Q: The target is a DUF1579 domain-containing protein from Acidobacteriota: MKIQLIVANMLLAALTVQAGGPKVERSNDAAAFARLKTLVGEWEADTRMGKAHLSYELIAGGTALVEKESTEKMPAMLTVYHLDGQRLLLTHYCMAGNQPRMQARAFNTESGELEFQFLDATNLANPGAGHMQSAKFRFVDNDHLATEWEFYENSQRKMTETAQYTRVR

The starting nanobody, numbered sequentially along its chain, is: EVQLVESGGGLVQPGGSLRLSCAASGRTSLIFVMGWFRQAPGQEREFVALIVLKTGYTDYSDSAKGRFTISRDNAKNTVYLQMNSLKPEDTGVYFCAAFPAGMSGGGYWGQGTQVTVSS

A: All structures here are generated by a model, and their effects on binding are predicted rather than measured.

Q: Does the binder swap Ala101Gly weaken binding?

A: Yes, it is predicted to. Ala101, in CDR3, only grazes the target's Met132, Met159 and Glu161. The mutant cannot be placed reliably on the target, so no new contacts explain the loss. The starting design stays.

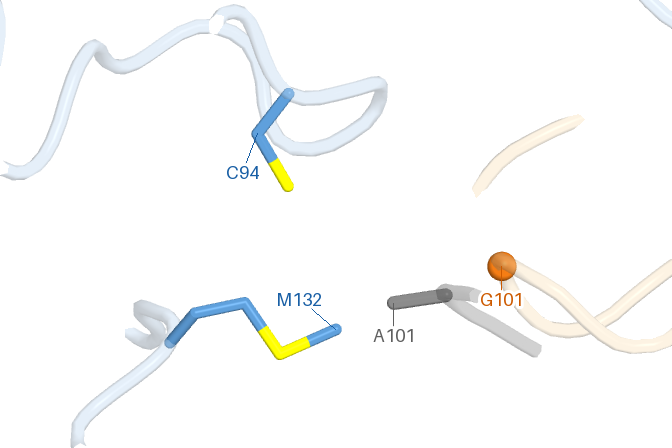
Ala101Gly near the target's Cys94 and Met132, with the old side chain gray, the new one orange and target residues blue. Only one of the repeated predictions is pictured each time, with dashes for its possible hydrogen bonds; the text goes by what most predictions agree on, which may be fewer bonds.

Q: Is Arg27Asp/Leu50Tyr/Ala101Met a stronger binder, a weaker one, or no different?

A: About the same in predicted strength, so it is not kept. In CDR1, Asp27 gives up arginine's hydrogen bond to the target's Lys158 backbone. In CDR2, Tyr50 adds target Met74 to leucine's contact with Pro75, while Met101 reaches target Cys94, Met95, Ala96, Met132 and Phe151. Gains and losses may cancel.

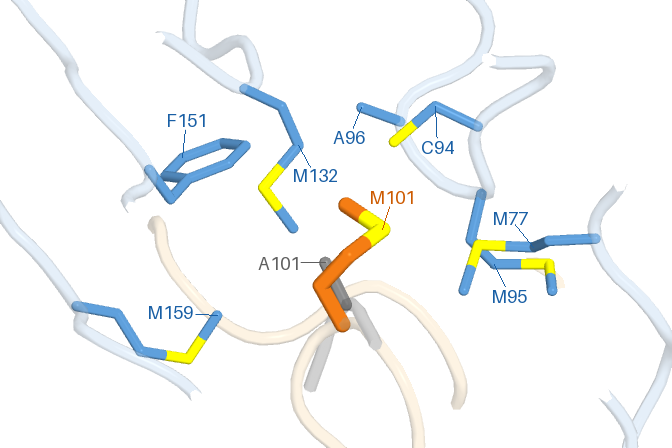
Ala101Met among target residues including Cys94, Met95, Met132 and Phe151.

Q: How does Arg27Ile/Phe32Val/Phe99Leu compare in affinity with the best design so far?

A: It is a close match in the model, and the starting design stays. Ile27 also loses the bond to target Lys158. Val32, in CDR1, trades target Phe151 for Met95, and Leu99, in CDR3, still lies against target Met49 and Met74. New hydrogen bonds from binder Ser104 and Trp109 may offset the smaller side chains.

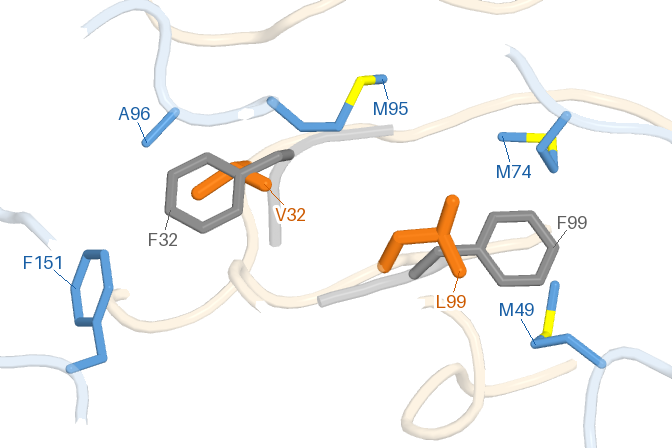
Phe32Val/Phe99Leu with the target's Met49, Met74, Met95, Ala96 and Phe151.

Q: Does Ser104Tyr weaken binding?

A: No, predicted binding looks unaffected, and the swap is not kept. This CDR3 serine only skims the target. Tyrosine rests against target Glu69, Ser70, Thr71, Met74 and Met77 and hydrogen-bonds to the Pro75 backbone. The contacts do not explain why this brings no gain.

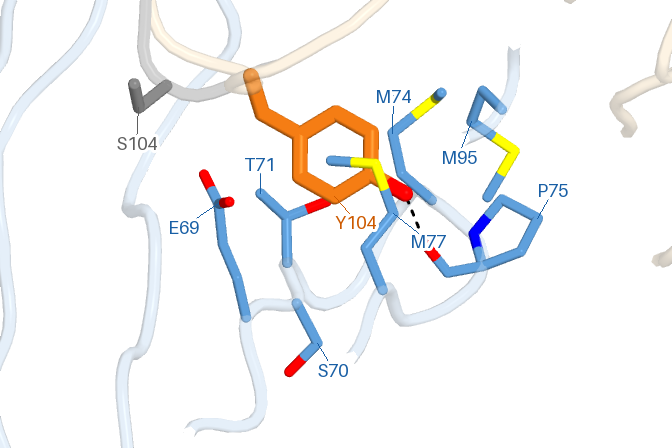
Ser104Tyr with target residues including Glu69, Thr71, Met74 and Pro75.

Q: Where does Lys54Ala/Gly102Tyr/Gly105Leu belong: stronger, weaker or unchanged?

A: Stronger, by prediction, and it becomes the best design so far. In CDR3, Tyr102 fills space that glycine left open, against target Glu69, Met77, Met132 and Glu161. Leu105 exchanges a backbone hydrogen bond to target Glu161 for nonpolar contact with Met159. Ala54, in CDR2, meets target Ala96 as lysine did. The added packing probably helps, though no single swap can take the credit.

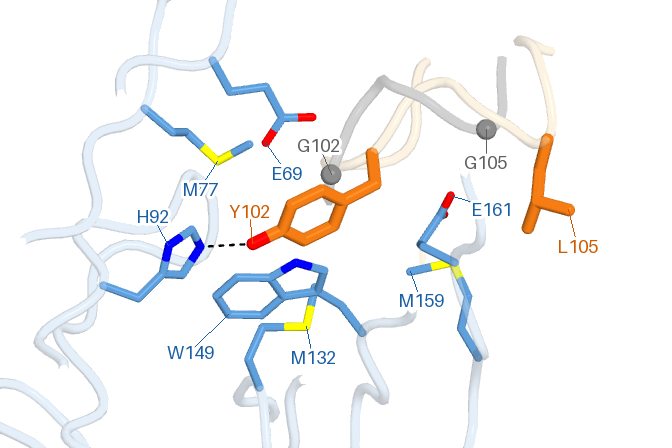
Gly102Tyr/Gly105Leu with target residues including Glu69, Met77, Met132 and Met159.

Q: How does adding Ala101Gly to this new design affect its affinity?

A: The mutant far outperforms it in the prediction and is carried forward. Neither residue at 101 makes much contact, but the neighbors adjust. Binder Tyr102 gains a hydrogen bond to the target's Glu69 backbone and contact with Ser70, while ceasing to pack against Glu161. Binder Phe32 gains target Met159, and binder Val33 loses target Met95. Since this swap hurt the starting design, glycine's flexibility seems useful only in the altered setting, perhaps by letting Tyr102 settle.

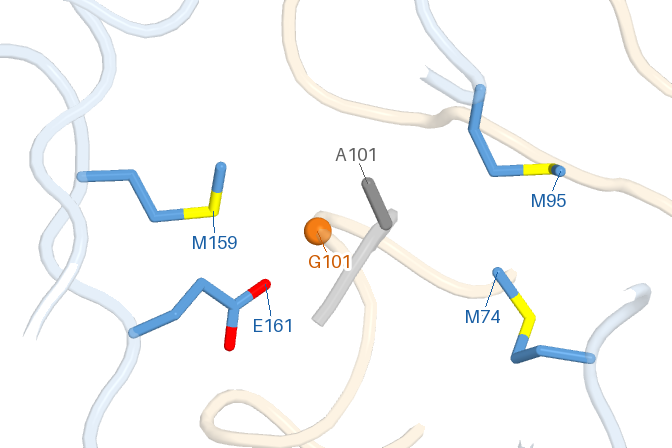
Ala101Gly with the target's Met74, Met95, Met159 and Glu161.

Q: Does Gly101Asn/Met103Asn/Leu105Tyr weaken binding?

A: Yes, the predicted loss is large. Binder Met103 lies against target Thr47 and Glu69, with its backbone bonded to Arg48 and Glu161. Asn103 instead hydrogen-bonds to target Glu69, and both asparagines press on Glu161. Tyr105 leaves target Met159 for a backbone bond to Arg48. Binder Tyr102 also loses its bond to the target's Glu69 backbone, suggesting a poorly seated loop.

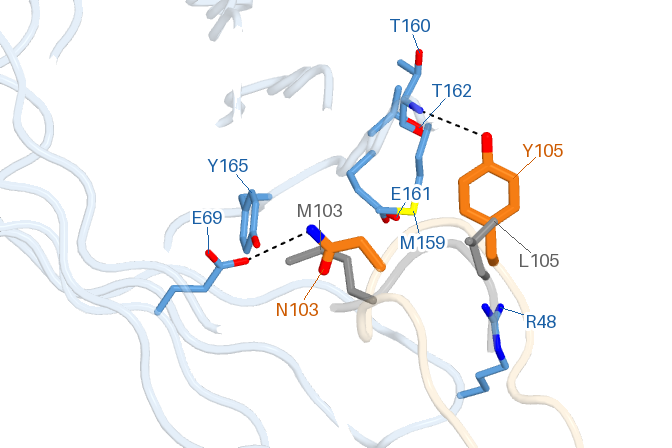
Met103Asn/Leu105Tyr with target residues including Arg48, Glu69, Met159 and Glu161.

Q: Is Leu30Phe/Gly101Arg/Met103Val stronger, weaker or unchanged?

A: Much weaker, as modelled. Arg101 forms salt bridges with target Glu69 and Glu161, but Val103 loses methionine's packing and backbone bonds. In CDR1, Phe30 keeps target Phe151 and trades Lys158 for Met159. Pairing charges apparently cannot make up for the rest, perhaps because burying them means stripping away water.

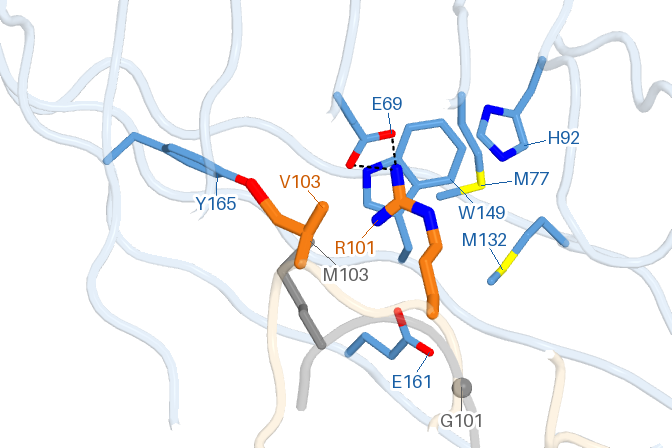
Gly101Arg/Met103Val with target residues including Glu69, Met77, Trp149 and Glu161.

Q: How does Ser104Leu compare with the best design so far?

A: Its computed affinity falls far short. Ser104 now hydrogen-bonds to target Glu161 through both side chain and backbone, and to the Thr162 backbone. Leucine has no hydroxyl and moves onto target Met74 as the whole binder shifts. The position tolerated tyrosine when serine was hardly engaged, but now seems to need these bonds.

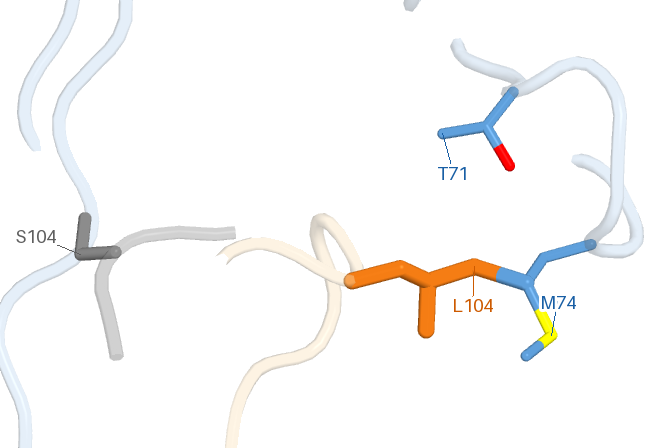
Ser104Leu near the target's Thr71 and Met74, with the old binder overlaid on the new pose.

Q: Does Tyr102His/Ser104Leu/Gly106Asn weaken binding?

A: Yes, greatly, according to the model. His102 hydrogen-bonds to target Glu69 and Glu161 but lacks tyrosine's bonds to the Glu69 and Pro75 backbones. Leu104 again loses serine's side-chain bonds, and the binder shifts. Asn106, in CDR3, adds a bond to target Arg48, which apparently does not compensate.

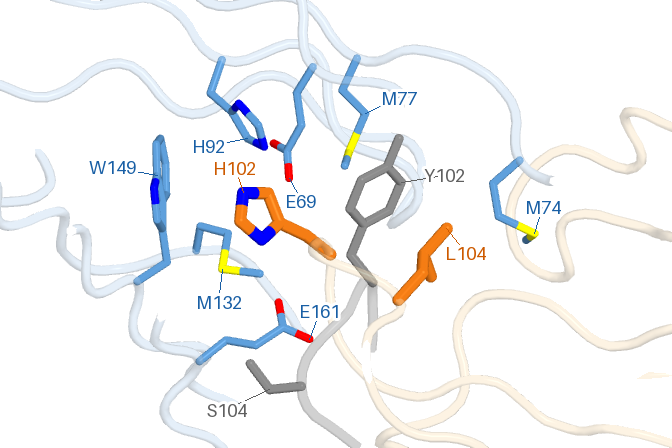
Tyr102His/Ser104Leu with target residues including Glu69, Met74, His92 and Glu161.

Q: Which bin does Leu30Val go in: stronger, weaker or no change?

A: Weaker, by a wide predicted margin. Leu30 lies against target Phe151 and Lys158, whereas the shorter valine meets Lys158 and Met159. Farther off, binder Tyr102 loses its bond to the target's Glu69 backbone. Leucine's reach to Phe151 may help hold the wider interface in place.

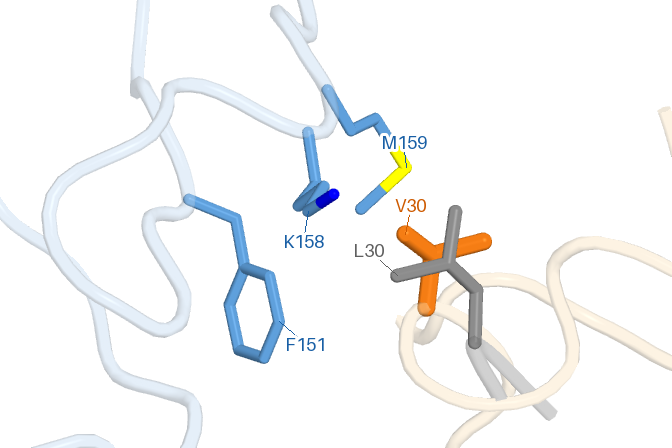
Leu30Val with the target's Phe151, Lys158 and Met159.

Q: How does Gly106Asn alone compare with the best design so far?

A: It falls far short in predicted affinity. Both residues only brush target Arg48, but binder Met103 loses its backbone pairing with that arginine and its contact with target Thr47. Binder Arg27 also approaches the like-charged target Lys158. Glycine may permit a loop shape that asparagine disturbs.

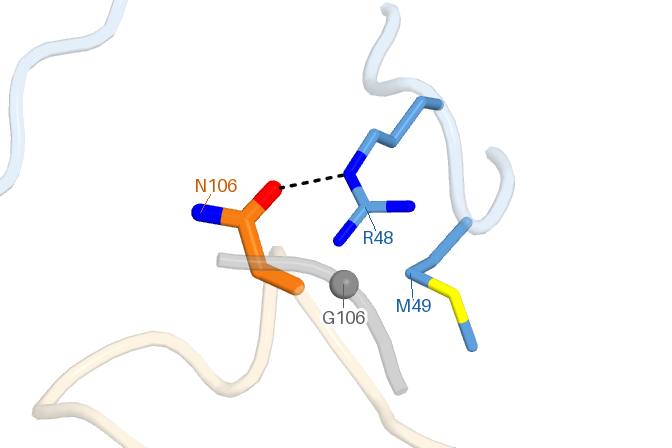
Gly106Asn beside the target's Arg48 and Met49.

Q: Does Leu30Ile/Phe32Leu/Tyr102Gly weaken binding?

A: Yes, a large drop is predicted. Gly102 keeps only a backbone bond to target Glu161, giving up the ring's broad contact with Met74, Met77, Met95 and their neighbors. Ile30 loses target Phe151, Leu32 loses target Met95 and Met159, and the binder sits differently. The combined loss of nonpolar packing is a likely cause.

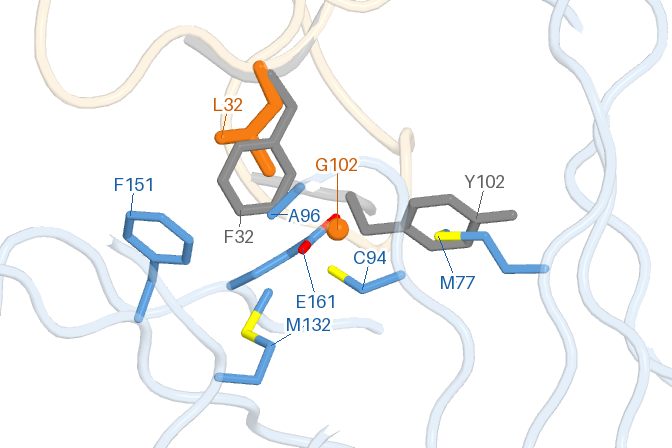
Phe32Leu/Tyr102Gly with target residues including Met77, Ala96 and Phe151, the old binder overlaid on the new pose.

Q: Would you class Tyr102Phe/Leu105Gly/Gly106Ala as stronger, weaker or unchanged?

A: Far weaker in the prediction. Lacking the hydroxyl, Phe102 makes none of tyrosine's hydrogen bonds and sits against target Met77 and Met132. Gly105 gives up target Met159. Ala106 leans on target Arg48, while binder Met103 loses its backbone pairing there. Any of these swaps could contribute.

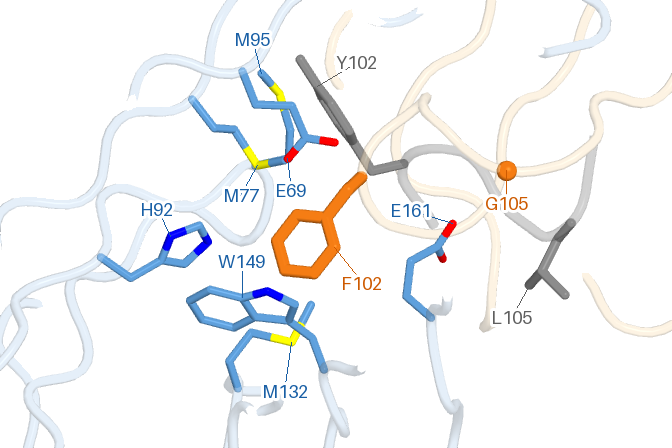
Tyr102Phe/Leu105Gly with target residues including Glu69, Met77 and Met132.

Q: How does Phe32Met/Tyr102Phe/Gly106Ala measure up to the best design so far?

A: Its predicted affinity falls short. Met32 loses target Met159, and Phe102, again without hydrogen bonds, moves to target Met132, Phe151, Met159 and Glu161. Ala106 makes little contact, and binder Ser104 loses its bond to target Thr162. The tyrosine hydroxyl may fix where the ring sits, though no mutant isolates it.

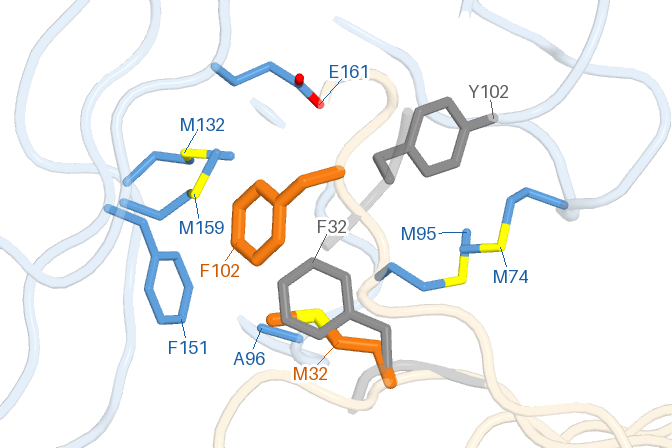
Phe32Met/Tyr102Phe with target residues including Met95, Met132, Phe151 and Met159.

Q: Which design is best overall?

A: The one carrying Lys54Ala/Ala101Gly/Gly102Tyr/Gly105Leu. Its interface is modelled with confidence, and it is predicted to bind far better than the start: EVQLVESGGGLVQPGGSLRLSCAASGRTSLIFVMGWFRQAPGQEREFVALIVLATGYTDYSDSAKGRFTISRDNAKNTVYLQMNSLKPEDTGVYFCAAFPGYMSLGGYWGQGTQVTVSS

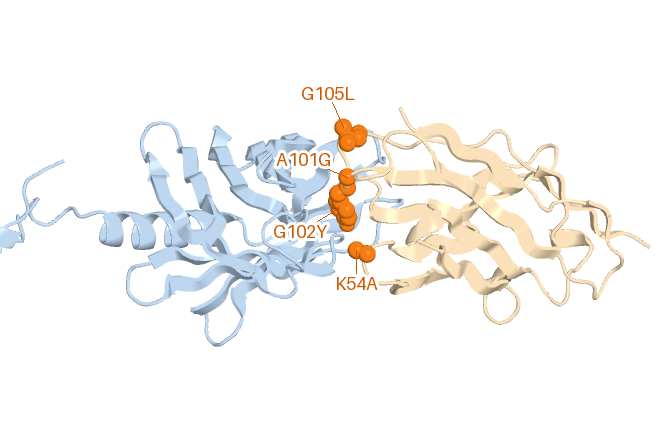
The whole complex, with the target pale blue, the binder pale orange and side chains that differ from the start as orange spheres.

Q: What does this target want from a binder?

A: The predictions favor a CDR3 that combines packing on a methionine-rich surface with well-placed hydrogen bonds. Binder Tyr102 does both, covering target Met74, Met77 and Met95 while bonding to the Glu69 and Pro75 backbones. Binder Met103 lies on target Thr47 and pairs backbones with Arg48. Small, polar Ser104 bonds to target Glu161 and Thr162, and nonpolar Leu105 covers target Met159. In this loop, glycine is favored at 101 and 106, probably for the shapes it allows.

Around these, the favored design keeps hydrophobic side chains: Leu30 and Phe32 on target Phe151, Phe99 on target Met49 and Met74, and Leu50 and Tyr57 on target Pro75. With this loop in place, the predictions argue against shortening Leu30, putting leucine at 104 or asparagine at 106, and, on the evidence of combined swaps only, replacing Tyr102 or Met103. Mutants that add salt bridges or hydrogen bonds while disturbing this arrangement are still predicted to bind less well.